Substitutions in a minibinder against Leptospira RsfS

The site on the ribosomal silencing factor RsfS from Leptospira posed a problem of mixed chemistry. Aromatic and aliphatic side chains from strands, helices and loops lay among aspartates and arginines, so a binder had to cover nonpolar surface while leaving the polar groups with partners or access to water. The starting design was a 64-residue minibinder with three helices. All structures and changes in binding described here came from computation, and none was measured.

Target sequence: MNPTHKQNPSTEDILRIIRDIMTDKKCEEVSILNLESVNSYLSYFVICTVNSAVQANAVAREVRKTLKEYKLSHKETDKTGTSATSGWTLLDFGEIIVHIMTPEKREYYNLDRLWRDAKRIEL

Starting binder sequence: SNMRLMTYMIMAAFDLLKEYGMTGKEIKAEIAKQLGLGEDEQSQRILKEFEKIIKRIQKVKAEQ

Co-folded model of the target and the binder:
């Protein structure tokens, strides 16, 4: 038992942490989607746009490192359907999926339009 | 997790629709085959939710 360890943060706390990292790393078009009302298997997407692999890796590394402090381990994404060099990085934290995308991939999959009727979370 | 699985199914559906021009039924069948989703109750629940998403994907493509 470690009483000095950070408490179990709420989902909103975790979403805010991710948003702040993305903002600090100068990501564009940060969107937080609550998908619970539109699909039984989806909870939260956090989506940002990056303009280089270096920026993508920096965001991914900081998100993984920071959330580890709160005992949220990233689930390794299988390579089926995603490639680190493809312009789309997916981080799986259970009920929260983080999408780090180039502008080209963001337009191609168009998750914002796909889920336009989902609740947008403004933090 | 089921959320990660559903997310990959969505992205694969975009690829199948945009790159191969598959119908919604073909997309559902192909992805069910690739992932080994059968007639059991859990697989059918996943596929039913996925079918709703395939319809959304088709609408998005039609708007583009």
């Amino acid at each position: 038992m470690n009483p000095t360890h950070k408490q179990n943060p709420s989902t909103e706390d975790i979403l805010r942490i991710i948003r702040d990292i993305m903002t600090d790393k100068k990501c564009e078009e940060v969107s937080i989607l609550n998908l619970e009302s539109v699909n039984s298997y989806l909870s939260y997407f956090v989506i940002c746009t990056v303009n280089s692999a270096v920026q993508a890796n920096a965001v991914a590394r900081e998100v993984r490192k920071t959330l580890k402090e709160y005992k949220l381990s990233h689930k390794e994404t299988d390579k089926t359907g995603t490639s680190a060099t493809s312009g789309w990085t997916l981080l799986d934290f259970g009920e929260i999926i983080v999408h780090i995308m180039t502008p080209e991939k963001r337009e191609y999959y168009n998750l914002d339009r796909l889920w336009r009727d989902a609740k947008r979370i403004e933090l | 997790s089921n959320m990660r699985l559903m997310t990959y199914m969505i992205m694969a559906a975009f690829d199948l629709l945009k790159e191969y021009g598959m119908t919604g039924k073909e997309i559902k069948a192909e992805i069910a085959k690739q992932l080994g989703l059968g007639e059991d109750e859990q697989s059918q629940r996943i596929l039913k939710e996925f079918e709703k998403i395939i319809k959304r994907i088709q609408k998005v493509k039609a708007e583009q």

Each variant was compared with its parent, the best design at that point. Substitutions always refer to the binder, and target residues are identified as such.

1. Glu19→Arg with Ile57→Leu left predicted binding about the same. Glu19 had hydrogen-bonded to target Tyr108, which arginine only grazed, while Leu57 rested against target Leu114 as isoleucine had. The hydrogen bond therefore seemed dispensable in this pairing. The starting design remained the parent.

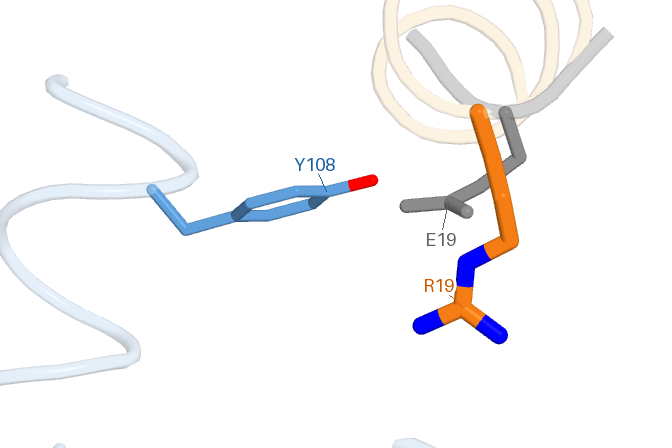
Glu19→Arg beside target Tyr108, with the old side chain in gray, the new one in orange and the target in blue. The close-ups each come from a single predicted structure, whose polar contacts are dashed; the text goes by what most predictions agree on, which may be fewer bonds.

2. The variant carrying Met6→Tyr and Val60→Thr underperformed in silico and was set aside. Tyr6 kept methionine's contacts with target Tyr41 and Leu42, whereas Thr60 retained target Arg113 but lost Leu114. Binder Asn2 also lost target Tyr41. A hydroxyl in place of a methyl may have suited the neighboring leucine poorly, although the bulkier ring at position 6 could also have been responsible.

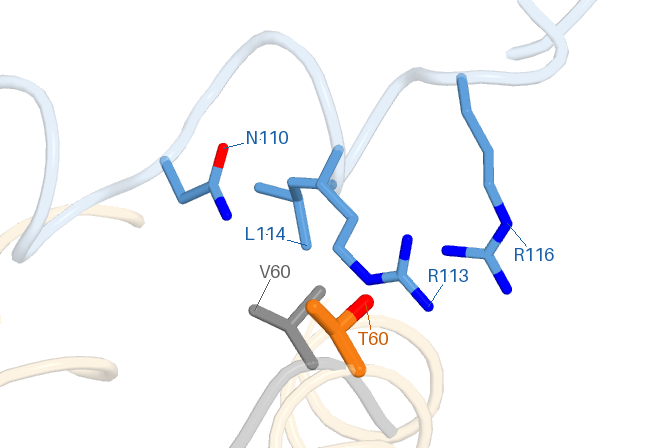
Val60→Thr with target Asn110, Arg113, Leu114 and Arg116.

3. Arg4→Asn and Arg56→Lys together matched the parent in silico and were not kept. Asn4 replaced a salt bridge to target Asp92 with a hydrogen bond and gave up the bond to the backbone of target Glu76. Lys56 lost the hydrogen bond to the backbone of target Leu114 but still lay against Trp115 and paired with Asp117, which may have been enough to stand in for arginine.

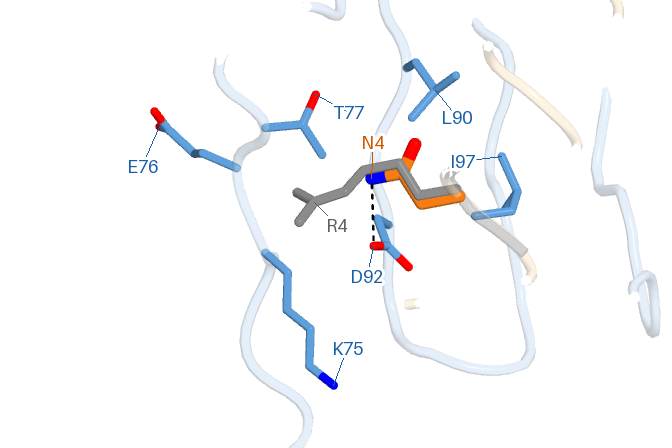
Arg4→Asn near target Glu76, Leu90, Asp92 and Ile97.

4. Met3→Ala with Tyr8→Leu was predicted to strengthen binding, and this variant became the parent. Met3 had reached target Leu42, Ser43, Tyr44, Phe45, Glu95 and Ile97; alanine touched only Ile97. Tyr8 had leaned on target Thr80, while leucine lightly brushed Thr80, Thr82, Trp88 and Leu90. Binder Arg4 lost its salt bridge to target Asp92. These thinner contacts did not explain the gain, though smaller side chains may have let the first helix sit more comfortably.

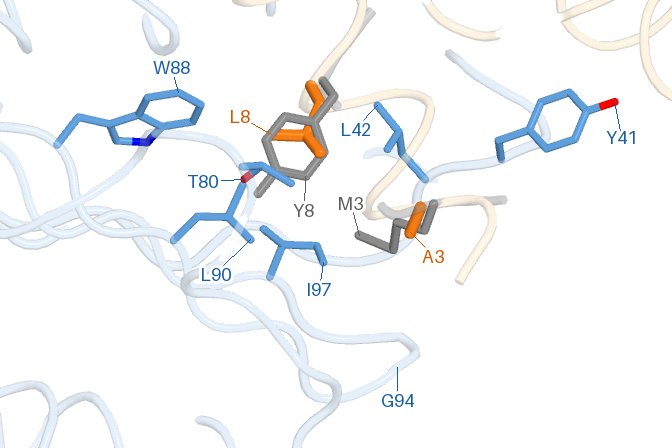
Met3→Ala and Tyr8→Leu with target Leu42, Thr80, Trp88, Leu90 and Ile97.

5. With Ile46→Met and Lys61→Val, the design outperformed its parent in silico, and both substitutions were carried forward. In the third helix, Met46 stayed against target Tyr41 and added a hydrogen bond to it through its own backbone. Position 61 had no lasting target contact before or after, while binder Ile57 gained contact with target Leu114. A small shift of the helix was plausible, but neither substitution could be credited alone.

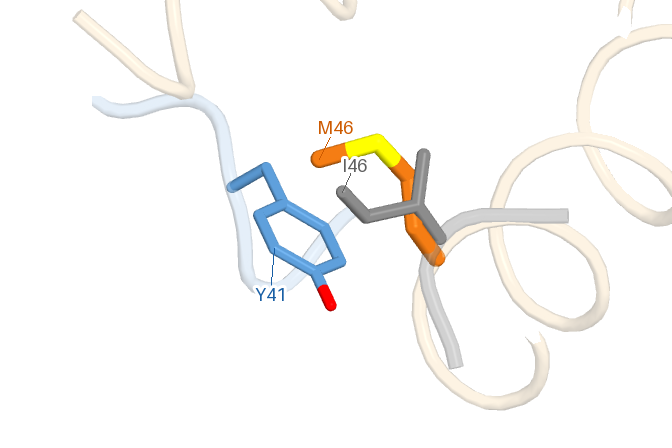
Ile46→Met beside target Tyr41.

6. Thr7→Met with Val60→Asp was predicted to weaken binding greatly and was dropped. Thr7 had touched Phe45 and Leu90 on the target's strands, and methionine also reached Trp88, His99 and Leu111, while binder Met11 lost that leucine. Asp60 formed salt bridges with target Arg113 and Arg116 but gave up Asn110 and Leu114, and binder Glu63 lost its bridge to target Arg113. The new contacts thus seemed to displace existing ones. Crowding at position 7 or the cost of desolvating a carboxylate at position 60 could have accounted for the loss.

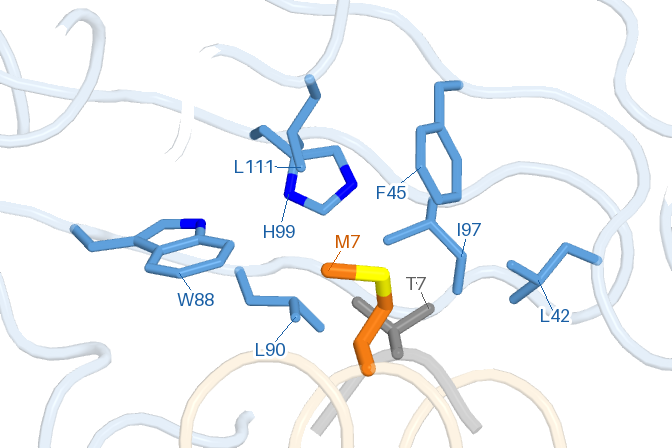
Thr7→Met among target Phe45, Trp88, Leu90, His99 and Leu111.

7. Arg4→Lys and Leu35→Phe made no clear difference to predicted binding, so the parent stood. Lysine preserved the positive charge and the contacts with target Leu90 and Asp92, losing only Lys79. Position 35, in the second helix, had no persistent target contact with either side chain.

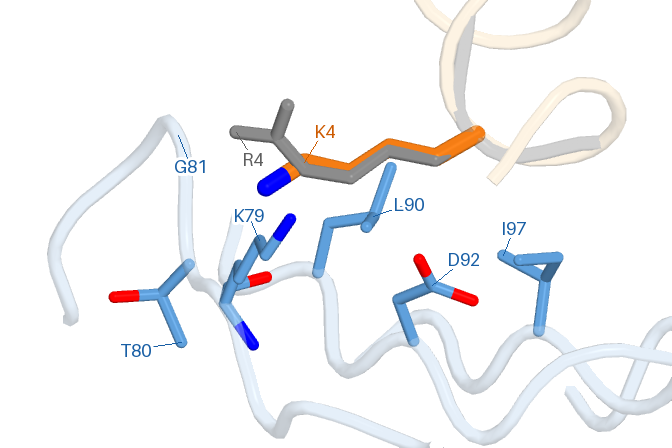
Arg4→Lys near target Lys79, Leu90 and Asp92.

8. Ala3→Met with Arg45→Lys performed on a par with the parent in silico and was not retained. Methionine recovered its broad contact with the target, from Leu42 through Phe45 and across to Glu95, while position 45 still only skimmed target Tyr41. Since restoring methionine had no evident cost, Leu8 may have mattered more in variant 4, although it was never tested alone.

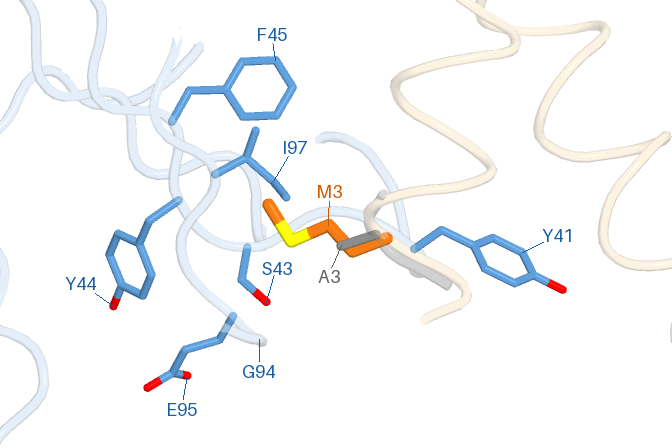
Ala3→Met with target Ser43, Tyr44, Phe45, Glu95 and Ile97.

9. After Phe14→Asn and Glu19→Asp, predicted binding was essentially unchanged, and the parent was kept. Asn14 held on to target Tyr109 but no longer reached Leu114, and the shorter Asp19 still hydrogen-bonded to target Tyr108. Binder Val60 lost target Asn110. An aromatic ring at position 14 appeared not to be essential here.

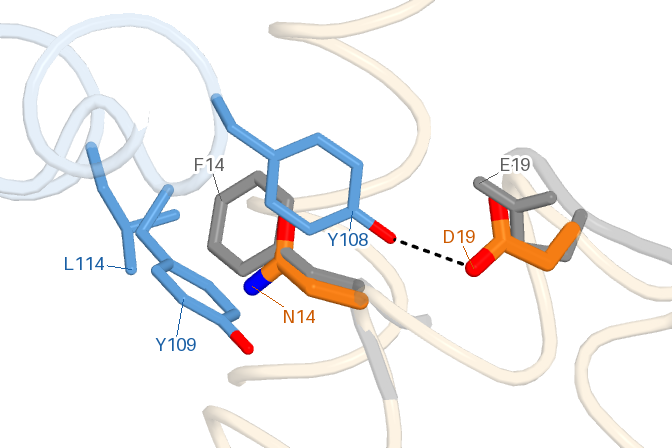
Phe14→Asn and Glu19→Asp with target Tyr108, Tyr109 and Leu114.

10. The pair Arg56→Met and Glu63→Gln came out level with the parent in silico and was not adopted. Met56 stayed against target Leu114 and Trp115 but lost Val38, the bond to the Leu114 backbone and the salt bridge to Asp117. Gln63 traded a salt bridge with target Arg113 for a glancing contact. Either these charges contributed little, or new contacts compensated: binder Glu49 hydrogen-bonded to target Ser40, and binder Ile53 met target Asn39.

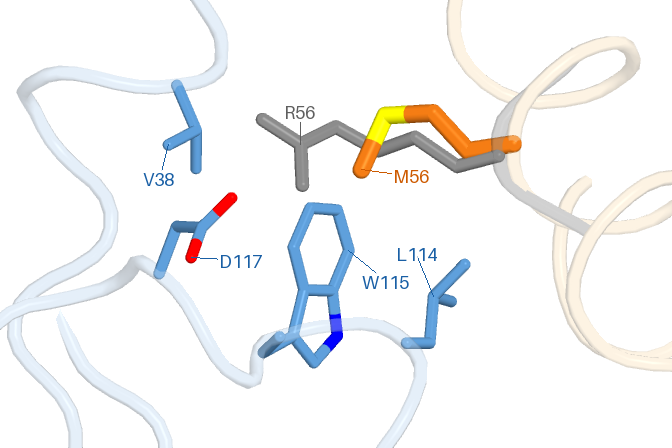
Arg56→Met with target Val38, Leu114, Trp115 and Asp117.

11. Ala3→Gln with Ile31→Val was predicted neither to strengthen nor to weaken binding, leaving the parent in place. Glutamine added contact with target Leu42 and Ser43 and hydrogen-bonded to the target backbone at Ser43, Tyr44, Gly94 and Glu95. Those bonds may only have repaid the cost of removing water from the amide. Position 31 made no steady contact with the target, and binder Val60 lost target Asn110.

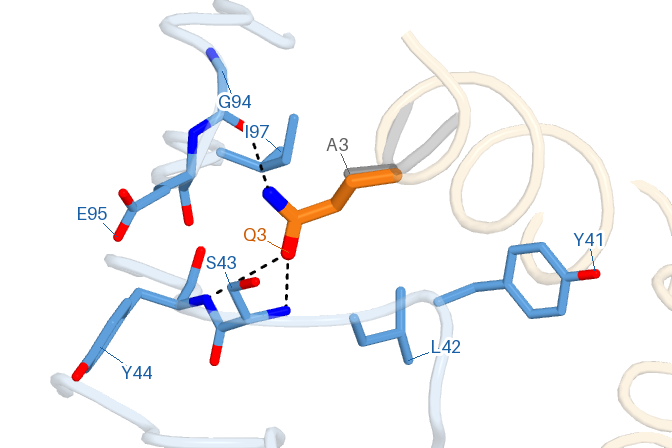
Ala3→Gln near target Ser43, Tyr44, Gly94 and Glu95.

12. Combining Ala3→Tyr with Phe14→Asp gave a variant that underperformed in silico and was discarded. Tyr3 spread beyond target Ile97 onto Tyr41, Leu42, Ser43, Gly94 and Glu95, while Asp14 kept target Tyr109 and lost Leu114. Asn14 had lost the same contact without evident penalty, so a charge beside nonpolar surface or excess bulk at position 3 seemed a likelier cause.

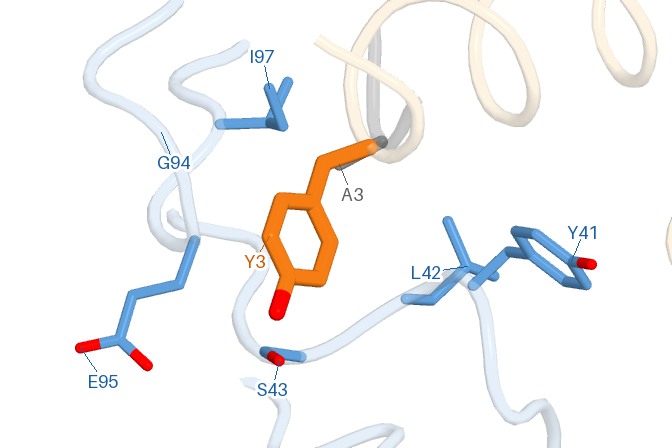
Ala3→Tyr with target Tyr41, Leu42, Ser43, Glu95 and Ile97.

13. Ala3→Gln, this time with Ala13→Gly, produced no appreciable change in predicted binding, and the parent stayed. Glutamine made the same bonds to the target backbone as in variant 11, and position 13 had no regular target partner either way. Binder Ile57 and Val60 lost target Leu114 and Asn110, respectively. Added hydrogen bonds again brought no net benefit.

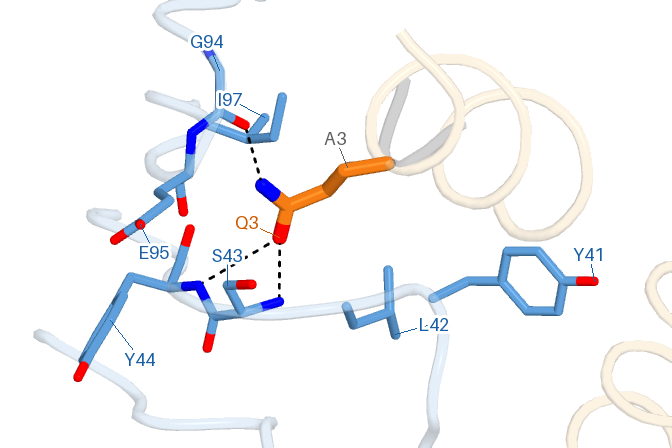
Ala3→Gln alongside target Leu42, Ser43, Tyr44, Gly94 and Glu95.

14. Ala13→Gly together with Ile31→Val outperformed the parent in silico and replaced it. Neither position, in the first and second helices respectively, engaged the target steadily before or after. Binder Asp15 gained contact with target Tyr109, while binder Ile57 and Val60 loosened from target Leu114 and Asn110. The contacts offered no clear explanation. Each substitution had been neutral alongside Gln3, so their combination may have adjusted how the helices fitted together.

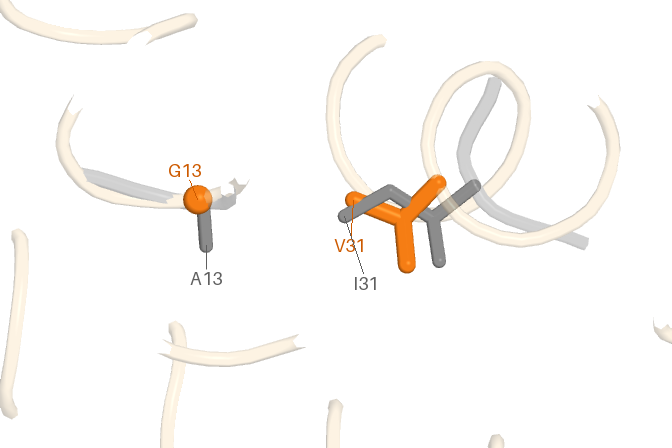
Ala13→Gly and Ile31→Val, with no target residue close enough to be drawn.

15. Ile10→Ala with Arg56→Ala was predicted to weaken binding and went no further. Ala10 lost isoleucine's light contacts with target Leu42, Leu114 and Trp115. Ala56 merely grazed target Leu114, giving up the backbone hydrogen bond, the contact with Trp115 and the salt bridge to Asp117. Because uncharged Met56 had been tolerated, lost nonpolar coverage from either position seemed a better explanation than lost charge.

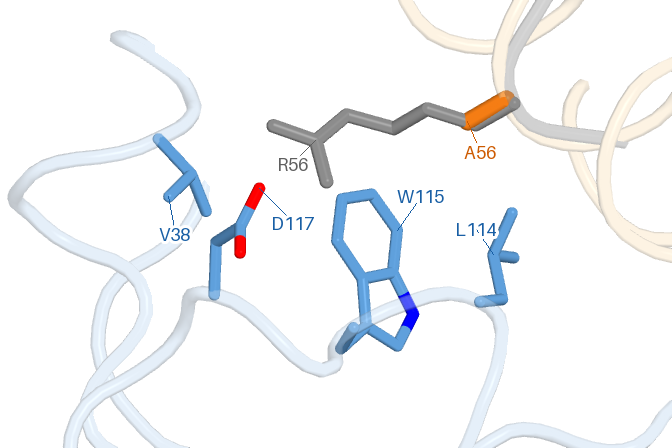
Arg56→Ala with target Val38, Leu114, Trp115 and Asp117.

16. A variant with Asn2→Leu and Ala3→Gln roughly equaled the parent in silico and was not kept. Leu2 lay against target Tyr41 as asparagine had, and Gln3 again bonded to the target backbone. Binder Met46 lost its backbone hydrogen bond to target Tyr41, which suggested that this bond was either minor or compensated.

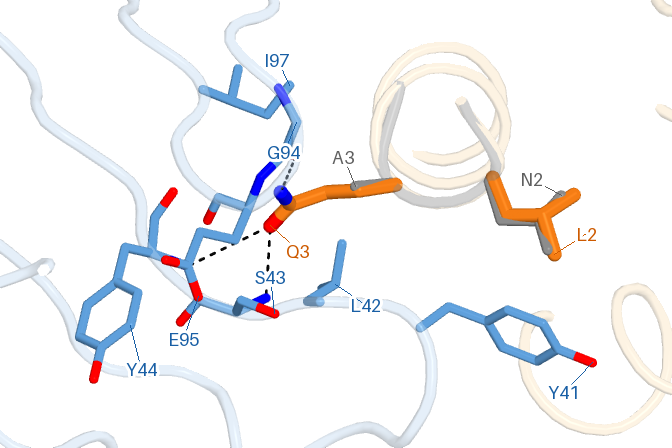
Ala3→Gln and Asn2→Leu near target Tyr41, Ser43, Tyr44, Gly94 and Glu95.

17. With Arg56→Phe and Ile57→Tyr, the design underperformed by a wide margin in silico and was rejected. Both rings pressed on target Leu114, which Ile57 had only brushed, but position 56 lost its backbone hydrogen bond and its hold on target Trp115 and Asp117. Binder Met46 lost its bond to target Tyr41, and binder Glu63 its bridge to target Arg113. Adjacent rigid rings may have displaced the third helix, outweighing any relief as binder Lys59 moved away from the like-charged target Arg116.

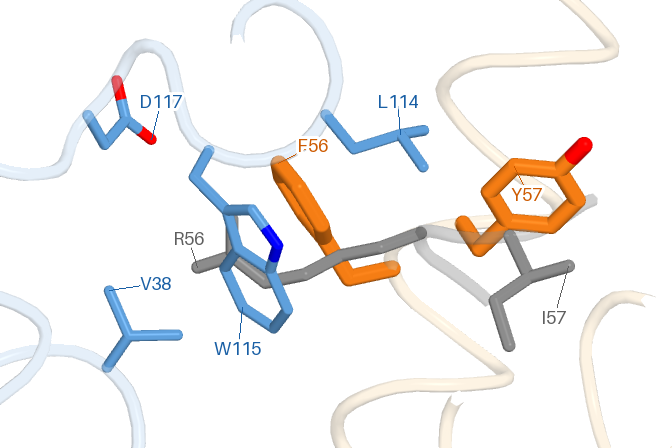
Arg56→Phe and Ile57→Tyr with target Val38, Leu114, Trp115 and Asp117.

18. Asn2→Leu with Met22→Leu had no notable effect on predicted binding, and neither was carried forward. Position 2 touched target Tyr41 with either side chain, and position 22, in a loop, had no stable target contact. As in variant 16, the tyrosine seemed to accept a polar or nonpolar neighbor of similar size.

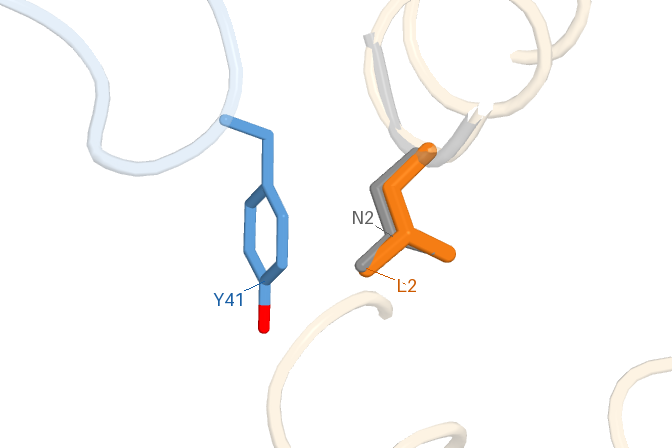
Asn2→Leu beside target Tyr41.

The best design overall was variant 14, which carried Met3→Ala, Tyr8→Leu, Ala13→Gly, Ile31→Val, Ile46→Met and Lys61→Val. It far outperformed the starting design in silico, and its interface was predicted with confidence.

Final binder sequence: SNARLMTLMIMAGFDLLKEYGMTGKEIKAEVAKQLGLGEDEQSQRMLKEFEKIIKRIQKVVAEQ

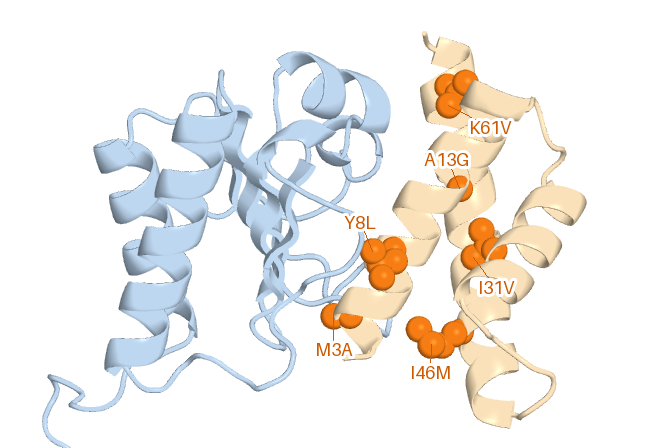
The whole final complex, with the target in pale blue, the binder in pale orange and the side chains that differ from the start as orange spheres.

The predictions favored an interface carried by the first and third helices. On the first, compact Ala3, Thr7 and Leu8 lay against target Ile97, Phe45, Leu90 and Thr80, although position 3 also accepted methionine or glutamine. Flexible, nonpolar Met6 covered target Tyr41 and Leu42, and binder Met11 covered target Trp88, Tyr109 and Leu111. Polar Asp15, Lys18 and Glu19 supplied hydrogen bonds around target Tyr108 and Tyr109.

On the third helix, the predictions favored Met46 against target Tyr41, Ile53 against target Trp115 and a small nonpolar residue at position 60 beside target Leu114. Position 56 did best with a long, flexible chain that reached target Trp115, whether arginine, lysine or methionine. Away from the interface, Gly13 and Val31 were favored as a pair.

The features to avoid were all inferred from paired substitutions: added bulk at positions 6 and 7, threonine or aspartate at 60, tyrosine at 3 with aspartate at 14, alanines at 10 and 56, and aromatic rings at 56 and 57. Overall, the predictions appeared to favor uncrowded coverage of the target's nonpolar surface over additional hydrogen bonds or salt bridges.